Tuning a nanobody against a bacterial DNA-binding protein

The starting design is a 120-residue nanobody that rests all three of its binding loops, CDR1, CDR2 and CDR3, against a DNA-binding protein from Pseudomonadota. Every structure and outcome here is a model's prediction, plausible but untested by experiment.

Target sequence: MNKAILINTEMIERDLFERHGPMISDDALRIALGYRSMDAFRQALTRKTVPIPIFSVENRRGKYALVKDLAFWLAKQRNESIQ

Starting nanobody: QGQLVESGGGLVQPGGSLRLSCADAGDLFKYSFVAWYRQAPGKERELVARIFFLGTTEYADFVKGRFTISRDNAKSTLYLQMNSLKPEDTAMYYCARIRTRIGQDPTAYWGQGTRVTVSA

The predicted pose of the binder on its target:
């Protein structure tokens, strides 16, 4: 596993956790994943193309992701851009 | 792009089992998830199962616990263990890598497929 991705994941996770706690949802999640609208996000959910696991919480509205999964994906995106 | 090579398909009786394999020499760090899809004659290609890089698995509703996706990182190989096979499972099965960049449509990289036929 690439050490730079792991180090960046820990940094991003810490920052996201401070702002959102262990889970992130709905508009904040959409923005972090880079979808231009909630409709675009919902279409990606239906087409099963969202890049990280998305789940629902029983008796709560909305779509959630673990901050850990989001941080890892963001670290990978940054690593690919650096080349 | 690295080549995806599926194997393990064949003819099997209802209730039987098959194990599909996908040799994947690509850099897994570039992909969001790897998956098995299938396409029956006259139907659209559909997701069967996927595994995200950190290990979370998801299955289509029709799987109902009959199939198990797994990955052996040491061998760079993706598997689909298919049990309790039904005639409805007859299809070409494809291995795929899915990459989603921020703000872009996903890119899928497909193998050539392996045929699964379930009939008496």

Numbering is sequential along each chain, without an antibody scheme. Target residues are always labelled as such, and all others are the nanobody's.

CDR2 lies along the target loop from K48 to P53 and also covers target F72 on a helix. CDR1 touches the target's N-terminus, P51 and K76, while CDR3 spans from target T49 to the target's helical W73, Q77 and E80. Each step alters the working design, the best one so far, which at first is this nanobody.

Step 1. F52 in CDR2 lies against target P51, I52 and P53, and R99 in CDR3 forms a salt bridge with target E80. What happens with F52W/R99K?

Result: The pair is expected to reduce affinity and is set aside. W52 hydrogen-bonds to the backbone of target P51, but K99 hardly reaches target E80, and T100 loses a backbone hydrogen bond to target W73. The losses may outweigh the new bond, though neither substitution is tested alone.

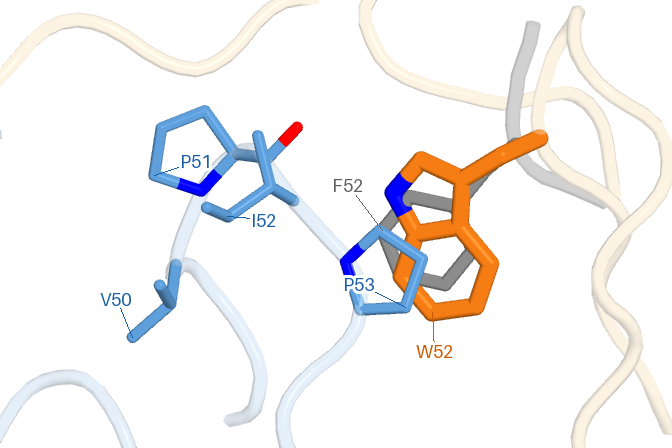
F52W beside target P51, I52 and P53, with the old side chain in gray, the new one in orange and target residues in blue. These views use one predicted model apiece and draw its polar contacts as dashes; the text counts only contacts that most of the models share.

Step 2. R50 in CDR2 leans on target K48 and hydrogen-bonds to its backbone. How does R50W fare?

Result: This variant is expected to be a much weaker binder, so R50 stays. The model cannot place it reliably on the target. A rigid indole probably cannot reproduce the way slender, flexible arginine reaches that backbone.

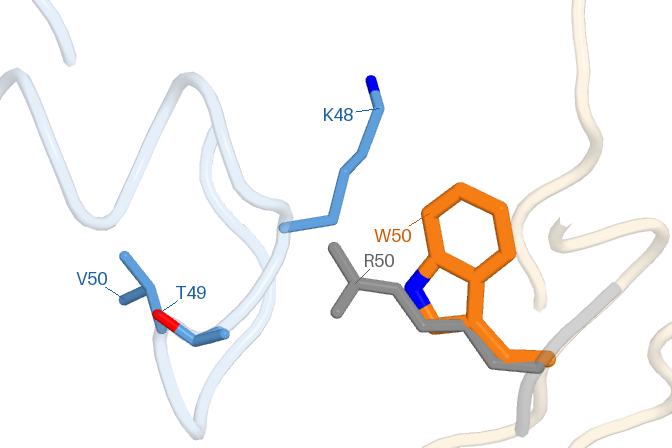
R50W with target K48, T49 and V50.

Step 3. P106 in CDR3 rests against target T49. What does the polar substitution P106N do?

Result: Affinity is expected to fall, and proline remains. N106 keeps the packing and adds hydrogen bonds to target T49, including its backbone, so the contacts do not explain the loss. One possibility is that these bonds merely replace ones already made with water.

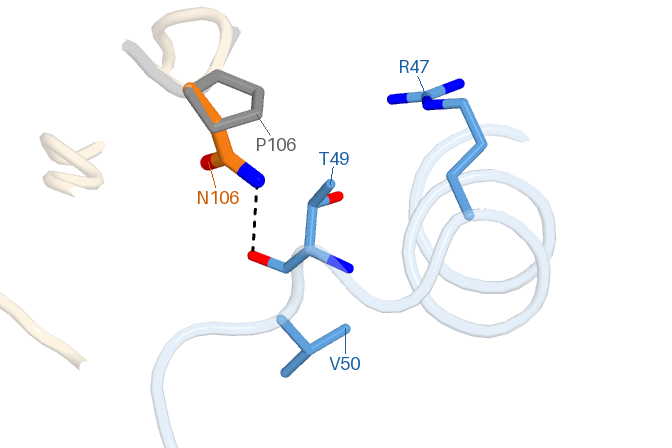
P106N with target R47, T49 and V50.

Step 4. F33 in CDR1 only grazes target K48 and V50. What follows when F33S removes its ring?

Result: F33S is expected to reduce affinity sharply and is dropped. No dependable bound arrangement emerges. Since F33 makes so little direct contact, its ring may instead support the shape of the nanobody's binding loops.

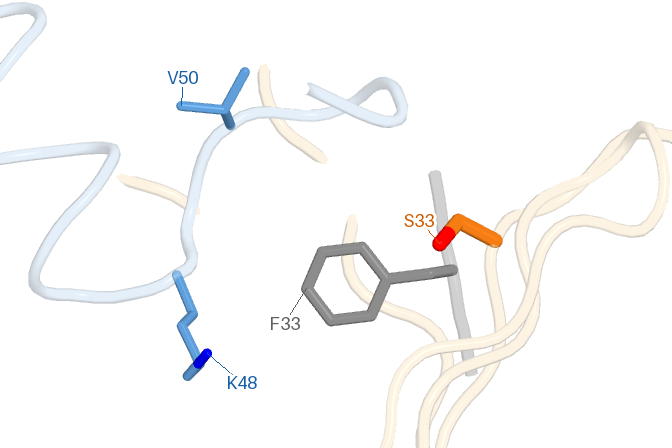
F33S near target K48 and V50.

Step 5. S32 in CDR1 touches target P51. What is the effect of adding a negative charge with S32D?

Result: The variant is expected to be a stronger binder and becomes the working design. D32 still touches target P51, and adds a hydrogen bond to target W73 and a salt bridge with target K76. Its carboxylate appears well placed to serve both the indole NH and the positive lysine, linking the target's loop and helix through one residue.

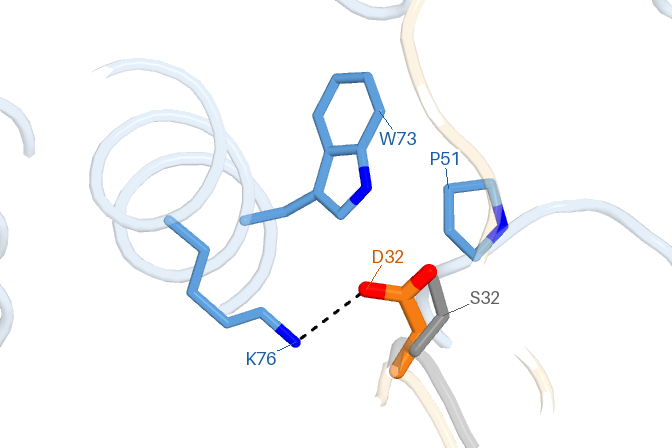
S32D among target P51, W73 and K76.

Step 6. D32 now engages target P51, W73 and K76, while L54 in CDR2 lies against target D69 and F72. Where does D32S/L54S lead?

Result: A large drop in affinity is expected, and the working design stands. S32 keeps only the contact with target P51, and S54 loses target F72, although F53 picks up target I52 and W73. Undoing the previous gain likely explains part of the drop, and removing leucine's nonpolar surface may add to it.

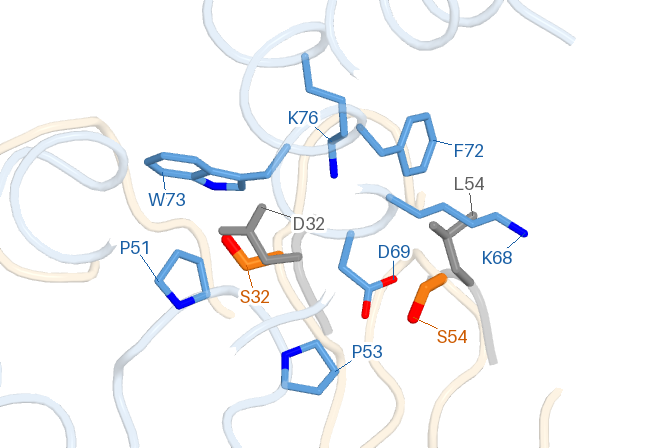
D32S/L54S with target P51, D69, F72, W73 and K76.

Step 7. With D32 again contacting target P51, W73 and K76, how does D32P compare?

Result: The proline variant is expected to bind far more weakly, so D32 is kept. P32 sits against target P51 and W73 with neither the hydrogen bond nor the salt bridge, and F29 loses target N2, I5 and F72. Beyond removing the charge, proline may distort CDR1.

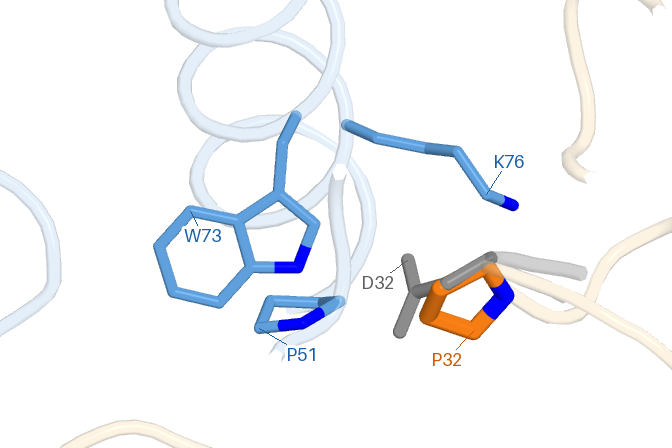
D32P beside target P51, W73 and K76.

Step 8. F33 still lies at the fringe of target K48 and V50. What if F33Y adds a hydroxyl to its ring?

Result: This is expected to reduce affinity, and F33 stays. Y33 only brushes target K48, V50 and P51, while T100 loses its hydrogen bond to the backbone of target T49. The site may fit phenylalanine so closely that a hydroxyl nudges CDR3.

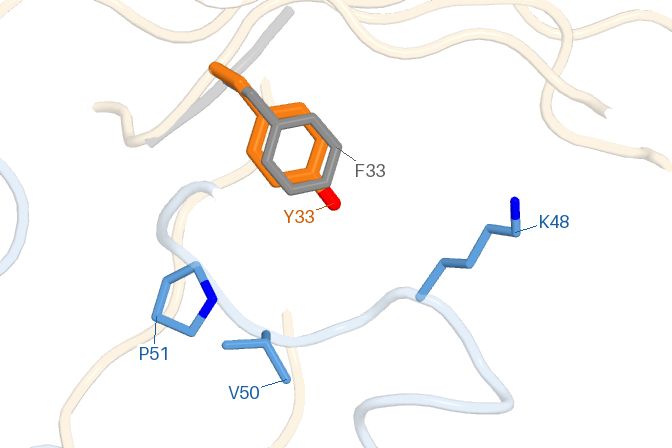
F33Y near target K48, V50 and P51.

Step 9. E58 in CDR2 makes marginal contact with target P53 and I54. What comes of shortening it with E58D?

Result: Affinity is expected to stay about the same, and the working design keeps E58. D58 forms a salt bridge with target K48, but a charge pair at the rim is probably screened by water and worth little.

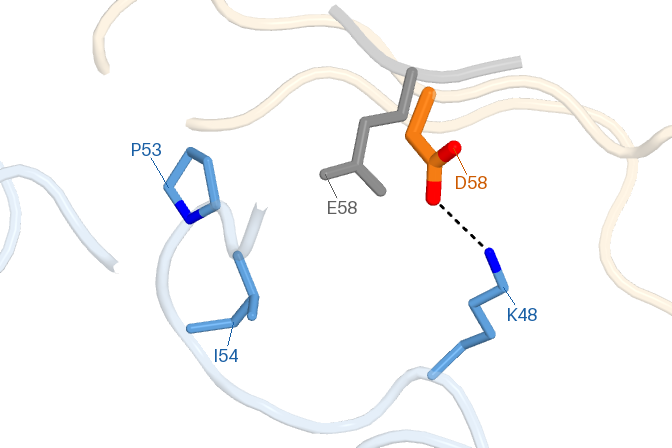
E58D with target K48, P53 and I54.

Step 10. In CDR3, R99 pairs with target E80 and P106 rests on target T49. What does R99Y/P106E bring?

Result: Together they are expected to enhance affinity, and both join D32 in the working design. Y99 lies against target E80 and hydrogen-bonds to it, while E106 keeps target T49 and forms a salt bridge with target R47. F33 also reaches target T49, though T100 loses its bond to that residue's backbone. An acid plausibly suits this basic stretch of the target, but either substitution could be responsible for the gain.

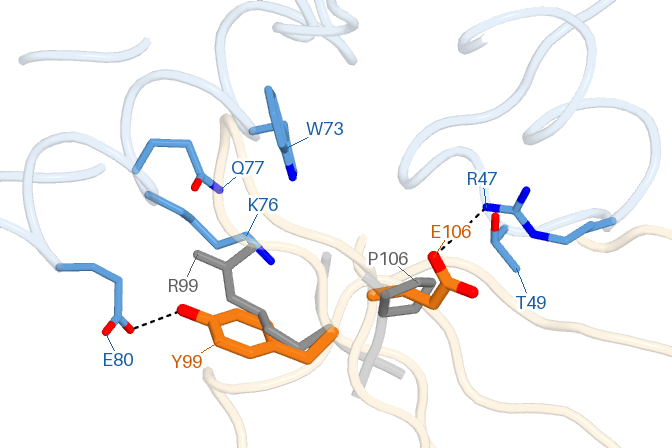
R99Y/P106E with target R47, T49, Q77 and E80.

Step 11. L54 sits against the ring of target F72. How does the smaller side chain of L54A do?

Result: It is expected to give a much weaker binder and is discarded. A54 still touches target F72, but F29 loses target M1 and I102 loses target L33 and G34, despite new contacts from F53 and E106. Leucine's particular shape may help seat the whole nanobody.

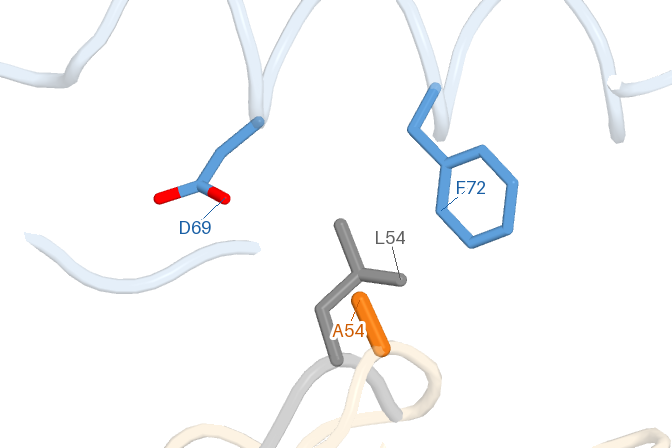
L54A beside target D69 and F72.

Step 12. F33 now touches target T49, and E58 skims target P53 and I54. What happens when both become leucine in F33L/E58L?

Result: Predicted affinity falls steeply, and neither substitution is kept. The model finds no trustworthy placement, so there are no new contacts to read. The earlier sensitivity of position 33 makes F33L a suspect, but E58L may also contribute.

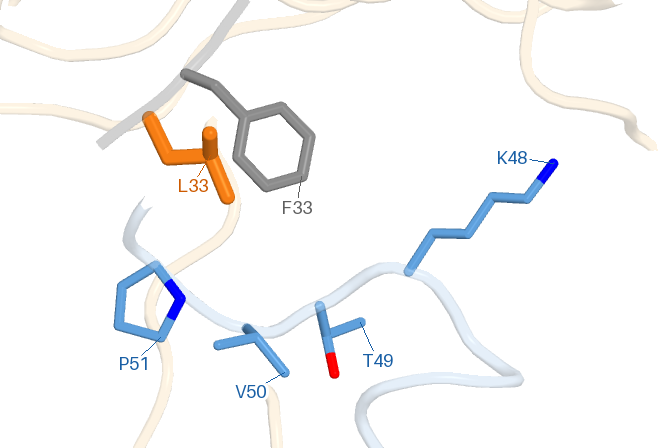
F33L with target K48, T49, V50 and P51.

Step 13. L54 contacts target F72, while I102 in CDR3 nestles among target L33, G34, W73 and Q77, its backbone hydrogen-bonding to the last of these. How does L54F/I102N turn out?

Result: The combination is expected to reduce affinity greatly, leaving the working design unchanged. F54 meets target K68 and F72, but N102 retains only glancing contact with target L33, G34 and W73. A polar amide probably suits that largely nonpolar patch poorly, although the bulkier F54 may share the blame.

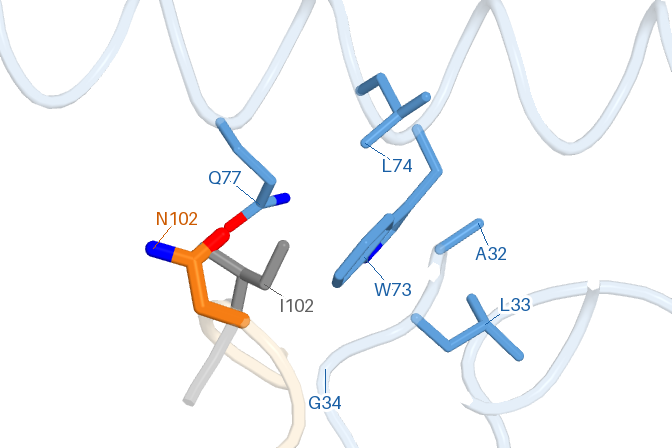
I102N among target L33, G34, W73 and Q77.

Step 14. L54Y by itself puts an aromatic ring where leucine meets target F72. Which way does it go?

Result: The variant is expected to be a far weaker binder, and L54 remains. Y54 touches target M1, D69 and F72 and hydrogen-bonds to that aspartate. Other contacts appear too, but T56 loses target P53 and I102 loses target G34. The contacts alone do not explain so large a loss; perhaps the bigger ring shifts how the nanobody sits.

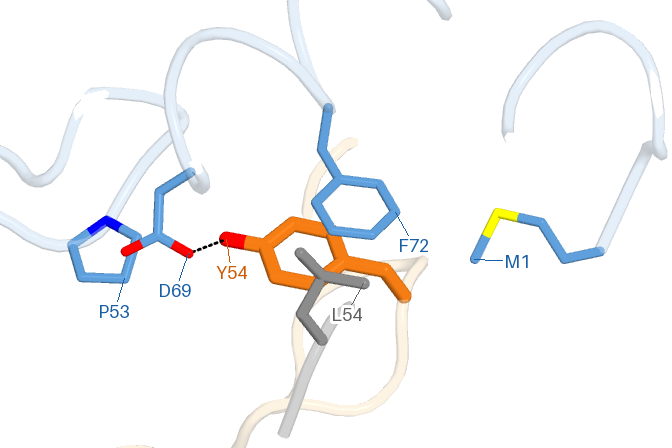
L54Y with target M1, P53, D69 and F72.

Step 15. F33 rests on target T49, and R101 in CDR3 scarcely reaches target W73, Q77 and E80. What does F33W/R101Y do?

Result: Much lower affinity is expected, so the pair is rejected. The bound arrangement is too uncertain to interpret. Tryptophan may overfill the space that phenylalanine occupies, though its effect cannot be separated from that of R101Y.

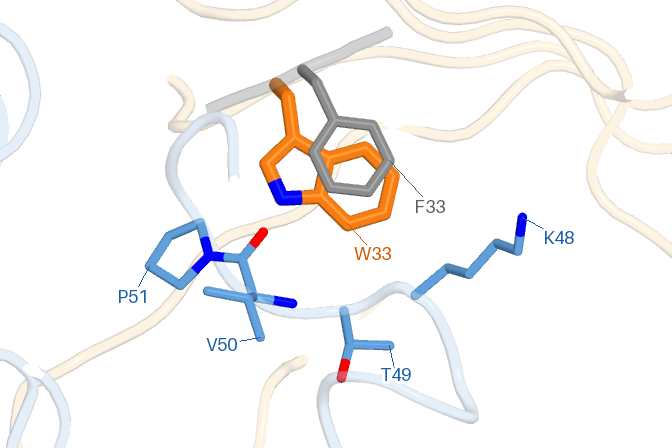
F33W near target K48, T49, V50 and P51.

Step 16. F52 covers target P51, I52 and P53, and Y99 both touches and hydrogen-bonds to target E80. What is the outcome of F52V/Y99K?

Result: These substitutions are expected to reduce affinity severely and are not carried forward. V52 reaches only target P53. K99 forms a salt bridge with target E80 but also sits near the like-charged target K76, and I102 loses much of its hold. Reduced loop coverage and charge repulsion could both contribute.

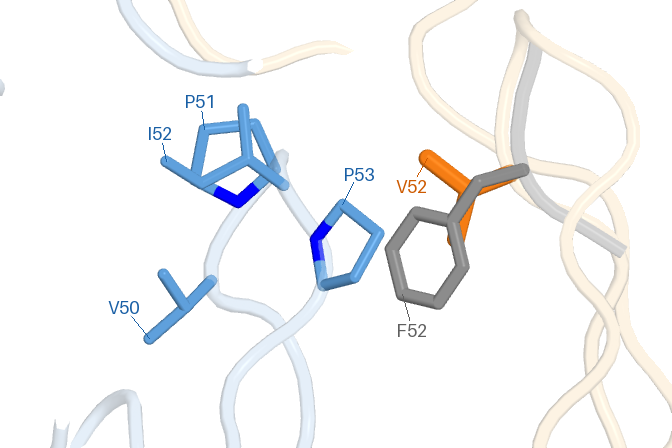
F52V beside target V50, P51, I52 and P53.

The best design overall is the working design from step 10, carrying S32D/R99Y/P106E. It is expected to be a much stronger binder than the starting nanobody, and its interface is predicted with moderate confidence.

Final nanobody: QGQLVESGGGLVQPGGSLRLSCADAGDLFKYDFVAWYRQAPGKERELVARIFFLGTTEYADFVKGRFTISRDNAKSTLYLQMNSLKPEDTAMYYCARIYTRIGQDETAYWGQGTRVTVSA

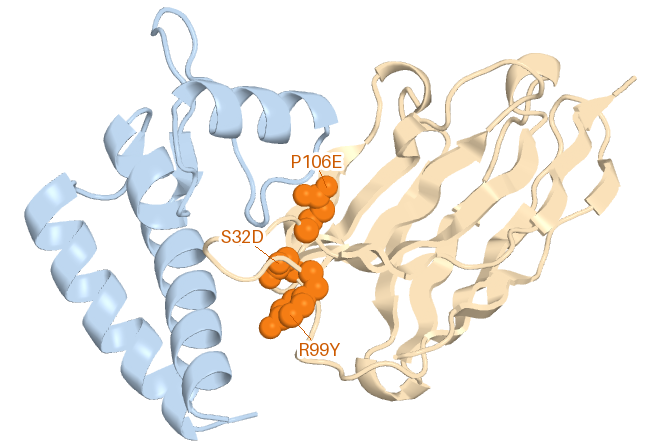
The final complex, with the target in pale blue, the nanobody in pale orange and the side chains of S32D/R99Y/P106E as orange spheres.

Against this target, the predictions favor well-placed polar groups around closely fitted nonpolar contacts. The clearest case is aspartate at position 32, facing target W73 and K76. Tyrosine at 99 against target E80 and glutamate at 106 beside target R47 are favored as a pair. Arginine is preferred at 50 for the backbone of target K48, leucine at 54 for target F72, and phenylalanine at 33 despite its modest contact. Phenylalanine at 52 over target P51 to P53 and isoleucine at 102 against target L33 and W73 also seem worth keeping, though that evidence comes from paired substitutions.

The predictions argue against proline at 32, tryptophan at 50, asparagine at 106, replacing F33, and either shrinking or enlarging L54. Lysine at 99 is doubtful, having appeared only alongside changes to F52. An extra hydrogen bond or salt bridge is not enough by itself to raise predicted affinity, as P106N, E58D and L54Y show, so each new contact is best judged together with the fit of the surrounding loops.